# Nanobody mutations against a cupin domain-containing protein

The target is a cupin domain-containing protein from Dehalococcoidia.

Target sequence: MTTLDKLENIKHGPNIVELKPWKSIHDTITAPMITALGAKDIPESNLAIGFAYITKPETLGIETHQHPFDQWVFLIGGDGNNFLDFDADIEMYLDGETKKVNYPCYFFIPKGVAHCPLVIKRVGKPLIFIDARITEEASVRPS

Starting nanobody (VHH), numbered sequentially along the chain: EVQLVESGGGLVQAGGSLRLSCVASGIDIRYDELAWYRQPPGNERDWVATIFGRDTSYADSVKGRFTVSRDNAKNTLYLQMNSLEPEDTATYYCWDDFEQIWGQGTLVTVSS

All structures and binding outcomes here are computed predictions, not measurements.

## Step 1: leucine in place of Tyr31, isoleucine in place of Arg54, glutamate in place of Asp55

The binder's Tyr31, in CDR1, rests against the target's Ala39 and Lys40. In CDR2, Arg54 forms a salt bridge with the target's Glu137, and Asp55 touches the target's Pro68. Changing all three gives a predicted loss against the starting design, which remains the running best.

The variant cannot be placed reliably on the target. Losing an aromatic ring or a charge pair could matter, but the mutations' effects cannot be separated.

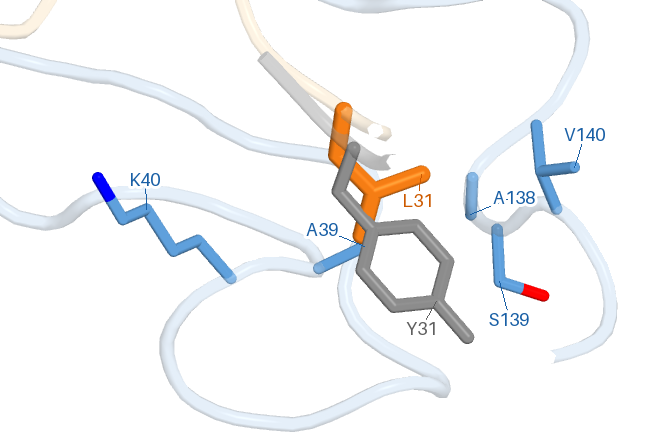
Leucine in place of Tyr31 near the target's Ala39 and Lys40, with the old side chain gray, the new one orange and target residues blue. Only one of the repeated predictions is pictured each time, with dashes for its possible hydrogen bonds; a bond that most other predictions lack is treated as absent in the text.

## Step 2: serine in place of Phe98

The binder's Phe98, in CDR3, lies against the target's Leu37, Lys40 and Ala48, and its backbone hydrogen-bonds to the target's Lys6. With serine here, the design underperforms the running best in silico.

No dependable binding geometry emerges. A small polar side chain probably leaves uncovered the hydrophobic patch formed by the target's Leu37 and Ala48.

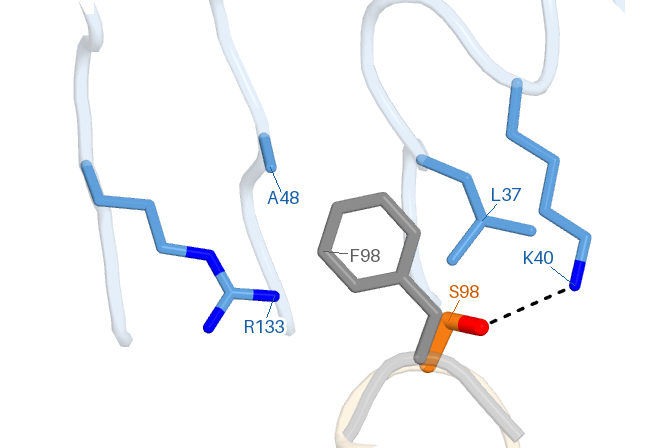
Serine in place of Phe98, with the target's Leu37, Lys40, Ala48 and Arg133.

## Step 3: valine in place of Thr50

Thr50, in the binder's CDR2, contacts the target's Pro68. The valine variant is inferior by the score and is dropped.

Its position on the target is uncertain. Valine is nearly the same shape as threonine, so the hydroxyl may matter, though the contact with proline does not explain why.

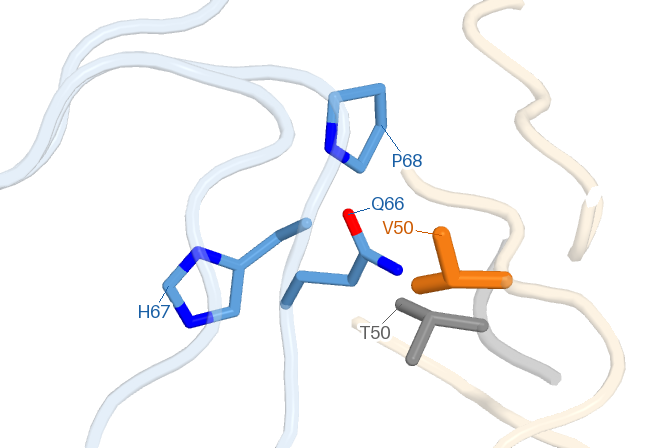
Valine in place of Thr50, beside the target's Gln66, His67 and Pro68.

## Step 4: aspartate in place of Phe52, isoleucine in place of both Phe98 and Gln100

The binder's Phe52, in CDR2, sits against the target's Phe69 and Thr135, while Phe98 covers the target's Leu37 and Ala48. Gln100, in CDR3, touches the target's Trp22 and hydrogen-bonds to its Ser24. Together the mutations bring a predicted loss.

The modelled complex is too uncertain to read. Two aromatic rings and a polar side chain disappear at once, and any of them could be responsible.

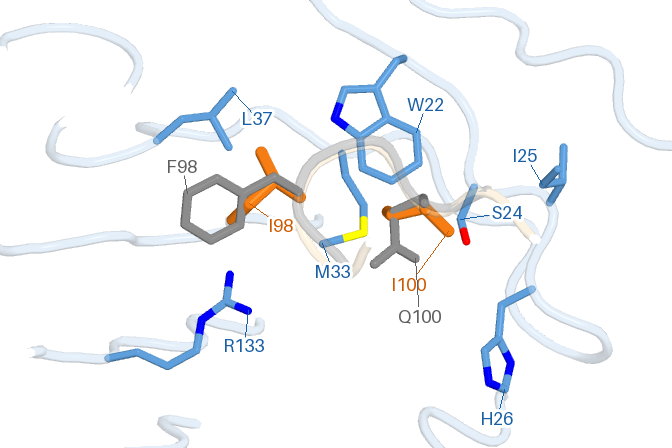
Isoleucine in place of Phe98 and Gln100, laid onto the earlier design's pose, with the target's Trp22, Ser24, Leu37 and Arg133.

## Step 5: phenylalanine in place of Tyr31

This mutation removes only the hydroxyl from the binder ring that meets the target's Ala39 and Lys40. The variant is about level by the score, and the running best keeps its tyrosine.

The tie suggests that the hydroxyl contributes little, although without a trustworthy model of the complex the new ring's contacts are unknown.

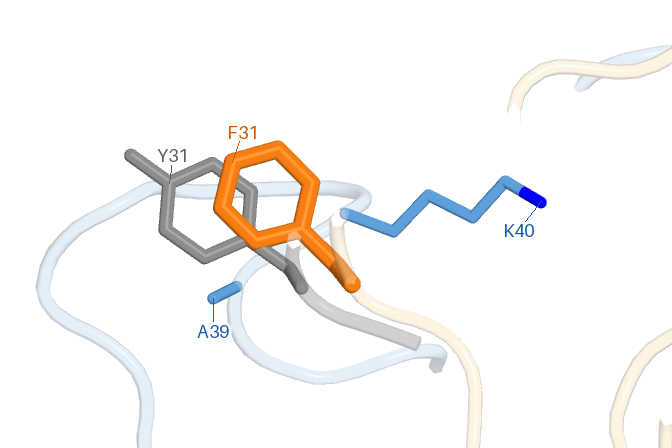
Phenylalanine in place of Tyr31, next to the target's Ala39 and Lys40.

## Step 6: histidine in place of Phe98

Histidine puts a different ring where the binder's Phe98 meets the target's Leu37, Lys40 and Ala48. In silico, it underperforms the running best.

The prediction settles on no clear arrangement. Histidine is smaller and more polar than phenylalanine, so this result, like that for serine, suggests that the patch needs a broad nonpolar surface.

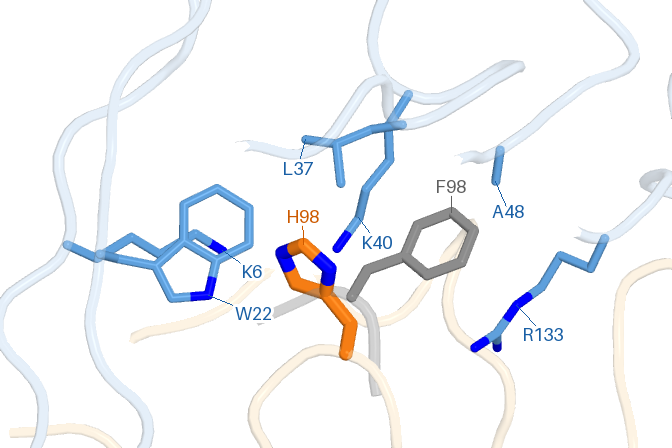
Histidine in place of Phe98, with the target's Lys6, Leu37, Lys40, Ala48 and Arg133.

## Step 7: arginine in place of Gln100

The binder's Gln100 lies against the target's Trp22 and hydrogen-bonds to its Ser24. Arginine yields a predicted gain, and this variant becomes the running best.

Arg100 keeps the Trp22 contact, bonds to Ser24 through the backbone and forms a salt bridge with the target's Asp27. The binder's Ile101 now touches the target's His26, to which the binder's Trp102 gains a backbone hydrogen bond. Meanwhile, the backbone bond from the binder's Phe98 to the target's Lys6 is lost. The long, positive side chain probably helps by reaching Asp27 and settling this end of CDR3 against the target.

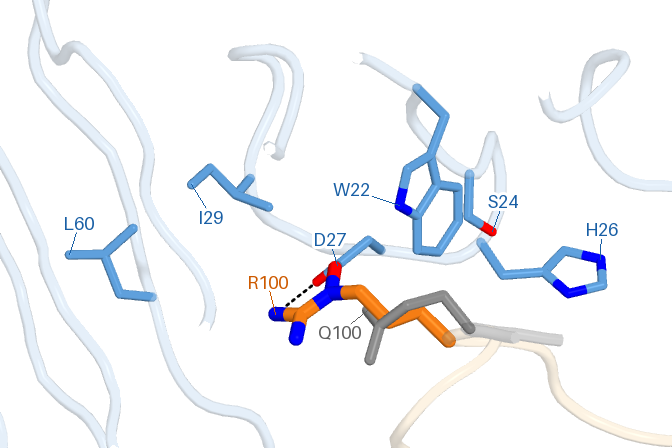
Arginine in place of Gln100, with the target's Trp22, Ser24, His26 and Asp27.

## Step 8: tyrosine in place of Asp28, glutamine in place of Asp97, asparagine in place of Ile101

The binder's Asp28, in CDR1, makes a backbone hydrogen bond to the target's Lys40. In CDR3, Asp97 pairs with the target's Arg133, and Ile101 leans on the target's His26. The combination is far inferior by the score to the Arg100 design.

The new contacts cannot be established. Removing a charge pair or a nonpolar contact could hurt, but this step alone cannot apportion the loss.

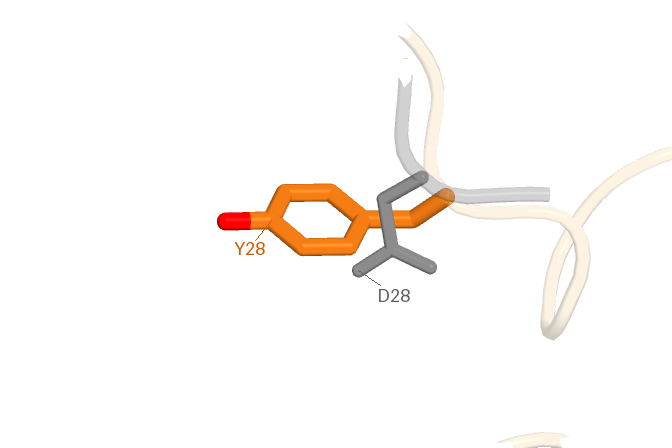
Tyrosine in place of Asp28, laid onto the earlier design's pose, with no target residue close enough to draw.

## Step 9: glutamine in place of Asp97

Here the only mutation is at the binder's Asp97, which forms a salt bridge with the target's Arg133. A large predicted loss follows.

The variant has no reliable placement. Glutamine is longer and neutral, so the lost charge pairing is the likely cause. This mutation would be enough to account for the loss in step 8, leaving the other two mutations there unjudged.

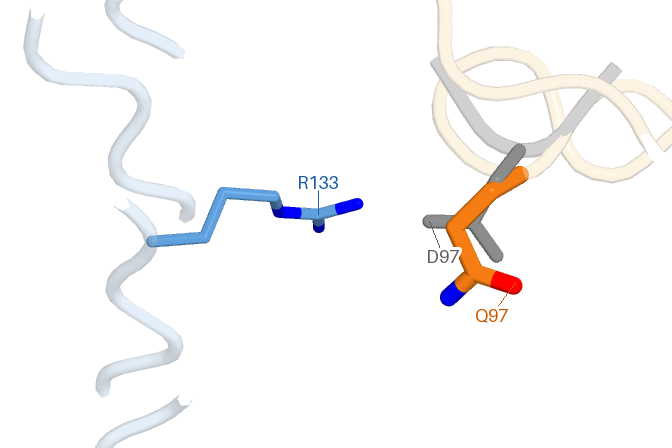
Glutamine in place of Asp97, laid onto the earlier design's pose, with the target's Arg133.

## Step 10: glutamate in place of Phe52

In the running best, the binder's Phe52 contacts the target's Phe69, Arg133 and Thr135. The glutamate variant underperforms by a wide margin in silico.

Its docking is unresolved. Although an acid might pair with the target's Arg133, that apparently cannot replace a ring lying against Phe69. The loss with aspartate in step 4 is consistent with this reading.

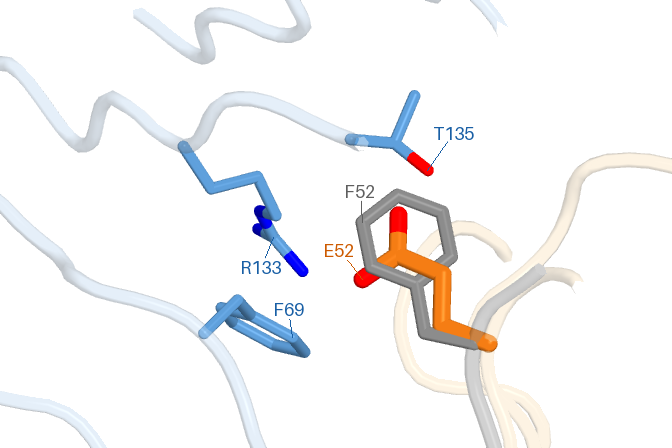
Glutamate in place of Phe52, laid onto the earlier design's pose, with the target's Phe69, Arg133 and Thr135.

## Step 11: phenylalanine in place of Thr50

A ring replaces the binder's Thr50 where it meets the target's Pro68. The result is a large predicted loss.

No convincing complex is obtained. The ring may crowd the target's loop, but bulk cannot explain the earlier loss with valine. Taken together, the two suggest a preference for a side chain that is both small and polar.

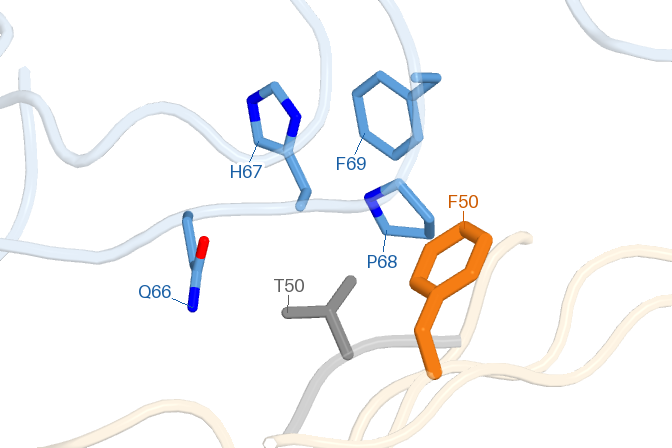
Phenylalanine in place of Thr50, with the target's Gln66, His67, Pro68 and Phe69.

## Step 12: tryptophan in place of Gly53, tyrosine in place of Phe98, threonine in place of Arg100

The binder's Gly53, in CDR2, only grazes the target's Glu137. Phe98 now meets the target's Leu37, Ala48 and Arg133, and Arg100 engages the target's Trp22, Ser24 and Asp27. By the score, the variant is much inferior to the running best.

Its interface is undetermined. Threonine cannot form the salt bridge with Asp27, but added bulk at binder position 53 or a hydroxyl at 98 could also contribute.

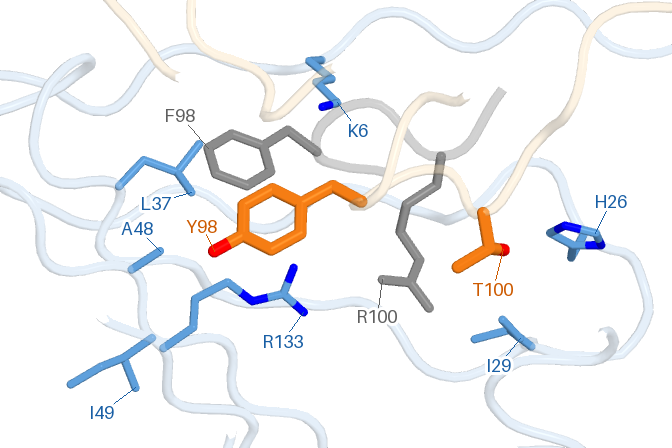
Tyrosine in place of Phe98 and threonine in place of Arg100, with the target's His26, Leu37, Ala48 and Arg133.

## Step 13: valine in place of Ser57

Ser57, in the binder's CDR2, touches the target's Pro68. The valine variant outperforms the running best in silico and takes its place, carrying Arg100 forward.

Val57 spreads over the target's Gln66, His67 and Pro68. A branched, nonpolar side chain probably fits this loop more snugly than serine does. The gain comes even though the binder's Asp28 loses its backbone bond to the target's Lys40, and the binder's Arg54 no longer packs against the target's Glu137.

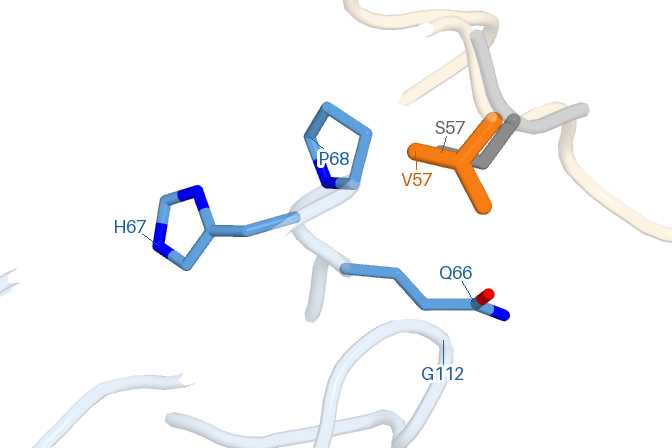
Valine in place of Ser57, with the target's Gln66, His67, Pro68 and Gly112.

## Step 14: tyrosine in place of Asp55, proline in place of Glu99, isoleucine in place of Arg100

The binder's Asp55 contacts the target's Pro68. Glu99, in CDR3, touches the target's Lys6 and forms a salt bridge with its Lys40, while Arg100 pairs with the target's Asp27. Replacing them produces a large predicted loss.

Where this variant would sit is unclear. Both charge pairs are removed and proline constrains the CDR3 backbone, all plausible costs that this step cannot tell apart.

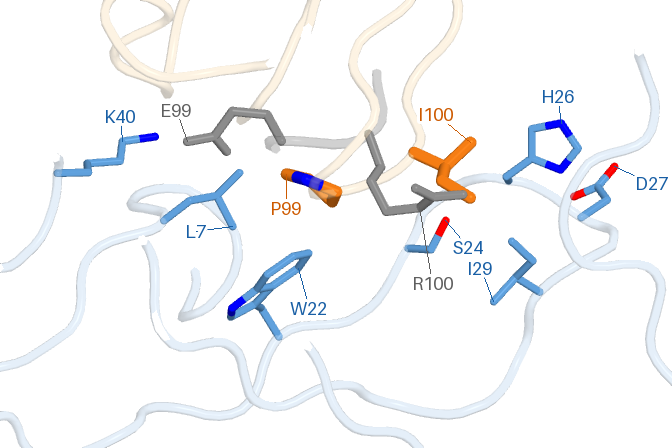
Isoleucine in place of Arg100 and proline in place of Glu99, with the target's Trp22, Ser24, Asp27 and Lys40.

## Step 15: lysine in place of both Arg30 and Arg54, tryptophan in place of Phe98

The binder's Arg30, in CDR1, has no persistent contact with the target. Arg54 makes a backbone hydrogen bond to the target's Glu137, and Phe98 covers the target's Leu37 and Ala48. This variant is superior by the score, so all three mutations join Val57 and Arg100 in the running best.

Lys30 also lacks a steady contact, and Lys54 only brushes Glu137. Trp98 keeps Leu37 and Ala48 and extends to the target's Phe69 and Arg133. The binder's Glu33 gains contact with the target's His67, while the binder's Arg100 comes near the like-charged Arg133 of the target. Wider coverage by the larger ring is a plausible explanation, but no variant tests tryptophan alone.

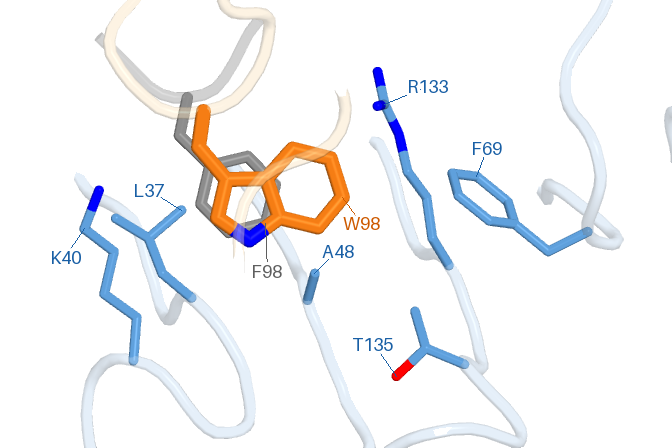
Tryptophan in place of Phe98, with the target's Leu37, Ala48, Phe69 and Arg133.

## Step 16: aspartate in place of Val57

The binder's Val57 lies across the target's Gln66, His67 and Pro68. With aspartate, the design underperforms heavily in silico.

Asp57 touches and hydrogen-bonds to Gln66 but gives up His67 and Pro68. The wider interface shifts too. The binder's Tyr37 moves from the target's Glu63 to its Ile62, which the binder's Trp95 also reaches, and the binder's Thr50 bonds to the backbone of Gln66. Hydrogen bonds from the binder's Glu33 and Trp102 to the target's His67 and His26, respectively, disappear. The new polar contacts apparently do not repay the lost nonpolar fit.

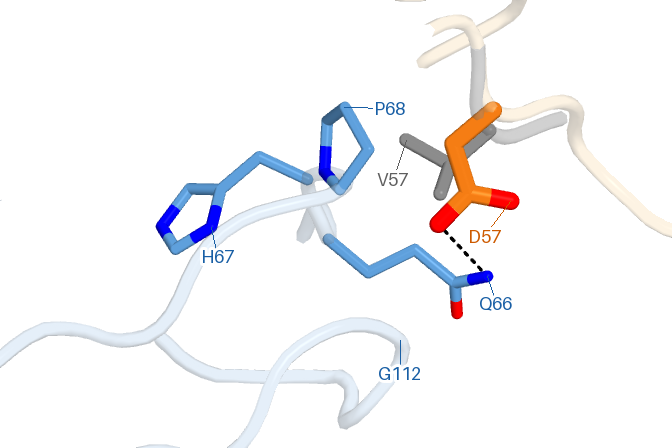
Aspartate in place of Val57, with the target's Gln66, His67, Pro68 and Gly112.

## Step 17: tryptophan in place of Asp32

Asp32, in the binder's CDR1, forms a salt bridge with the target's Lys40. Tryptophan brings a large predicted loss against the running best.

The variant's contacts cannot be read with confidence. It probably suffers from losing the negative charge beside the lysine, from the added bulk, or from both.

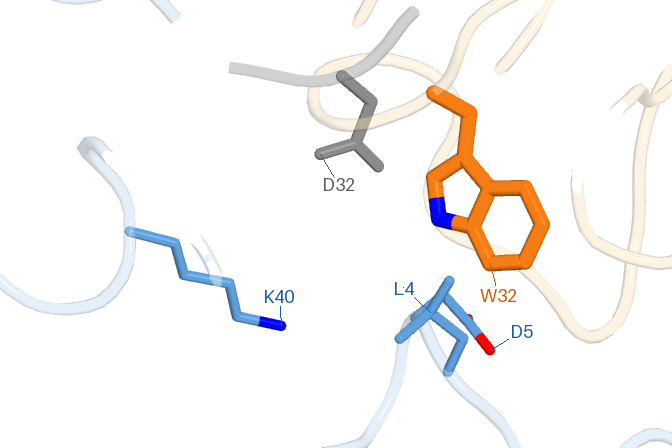
Tryptophan in place of Asp32, with the target's Leu4, Asp5 and Lys40.

## Step 18: histidine in place of Ile101

The binder's Ile101 rests against the target's His26. The histidine variant is far inferior by the score and is not kept.

His101 makes only marginal contact with His26. A flat, polar ring probably fits here less well than isoleucine's branched hydrocarbon, though that one weakened contact may not explain so large a loss.

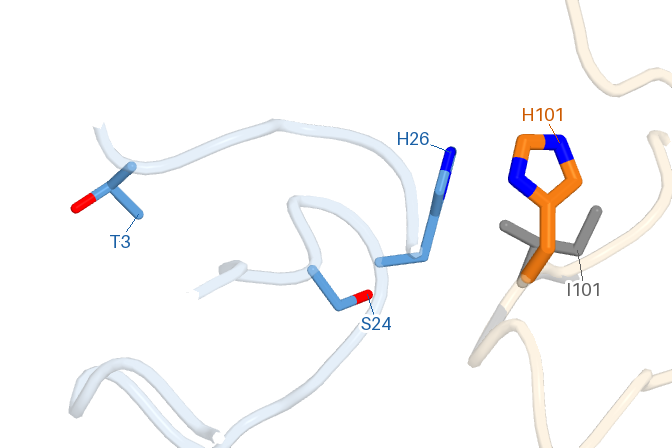
Histidine in place of Ile101, with the target's Thr3, Ser24 and His26.

## The final design

The best design overall comes from step 15. It carries Lys30, Lys54, Val57, Trp98 and Arg100, far outperforms the starting design in silico, and has a confidently predicted interface.

Final sequence: EVQLVESGGGLVQAGGSLRLSCVASGIDIKYDELAWYRQPPGNERDWVATIFGKDTVYADSVKGRFTVSRDNAKNTLYLQMNSLEPEDTATYYCWDDWERIWGQGTLVTVSS

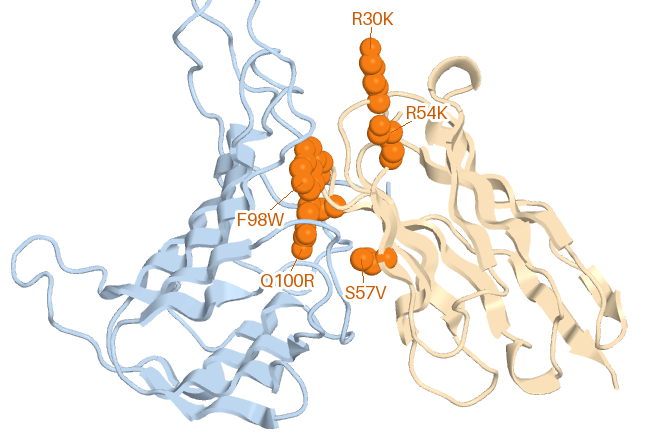
The final complex, with the target pale blue, the binder pale orange and side chains that differ from the start as orange spheres.

## What this target wants from a binder

The predictions favor large hydrophobic rings near the target's Leu37, Ala48 and Phe69. That means phenylalanine at binder position 52 and phenylalanine or tryptophan at 98, where tryptophan is supported only in combination with other mutations. They also favor branched nonpolar side chains: valine at 57 against the target's loop from Gln66 to Pro68, and isoleucine at 101 against its His26. Position 50 does best with threonine, and 31 appears to accept tyrosine or phenylalanine.

Complementary charges surround these contacts. The predictions favor binder Asp97 facing the target's Arg133, Asp32 facing its Lys40, and Arg100 reaching its Asp27. In the final model, the binder's Glu33 also pairs with the target's Arg133, Glu99 with its Lys6 and Lys40, and framework Arg45 with its Glu63, though none of these is tested alone.

The mutations to avoid, by these predictions, are acids at binder positions 52 and 57, small or polar side chains at 98, histidine at 101, valine or phenylalanine at 50, and replacements that remove the charge at 32 or 97.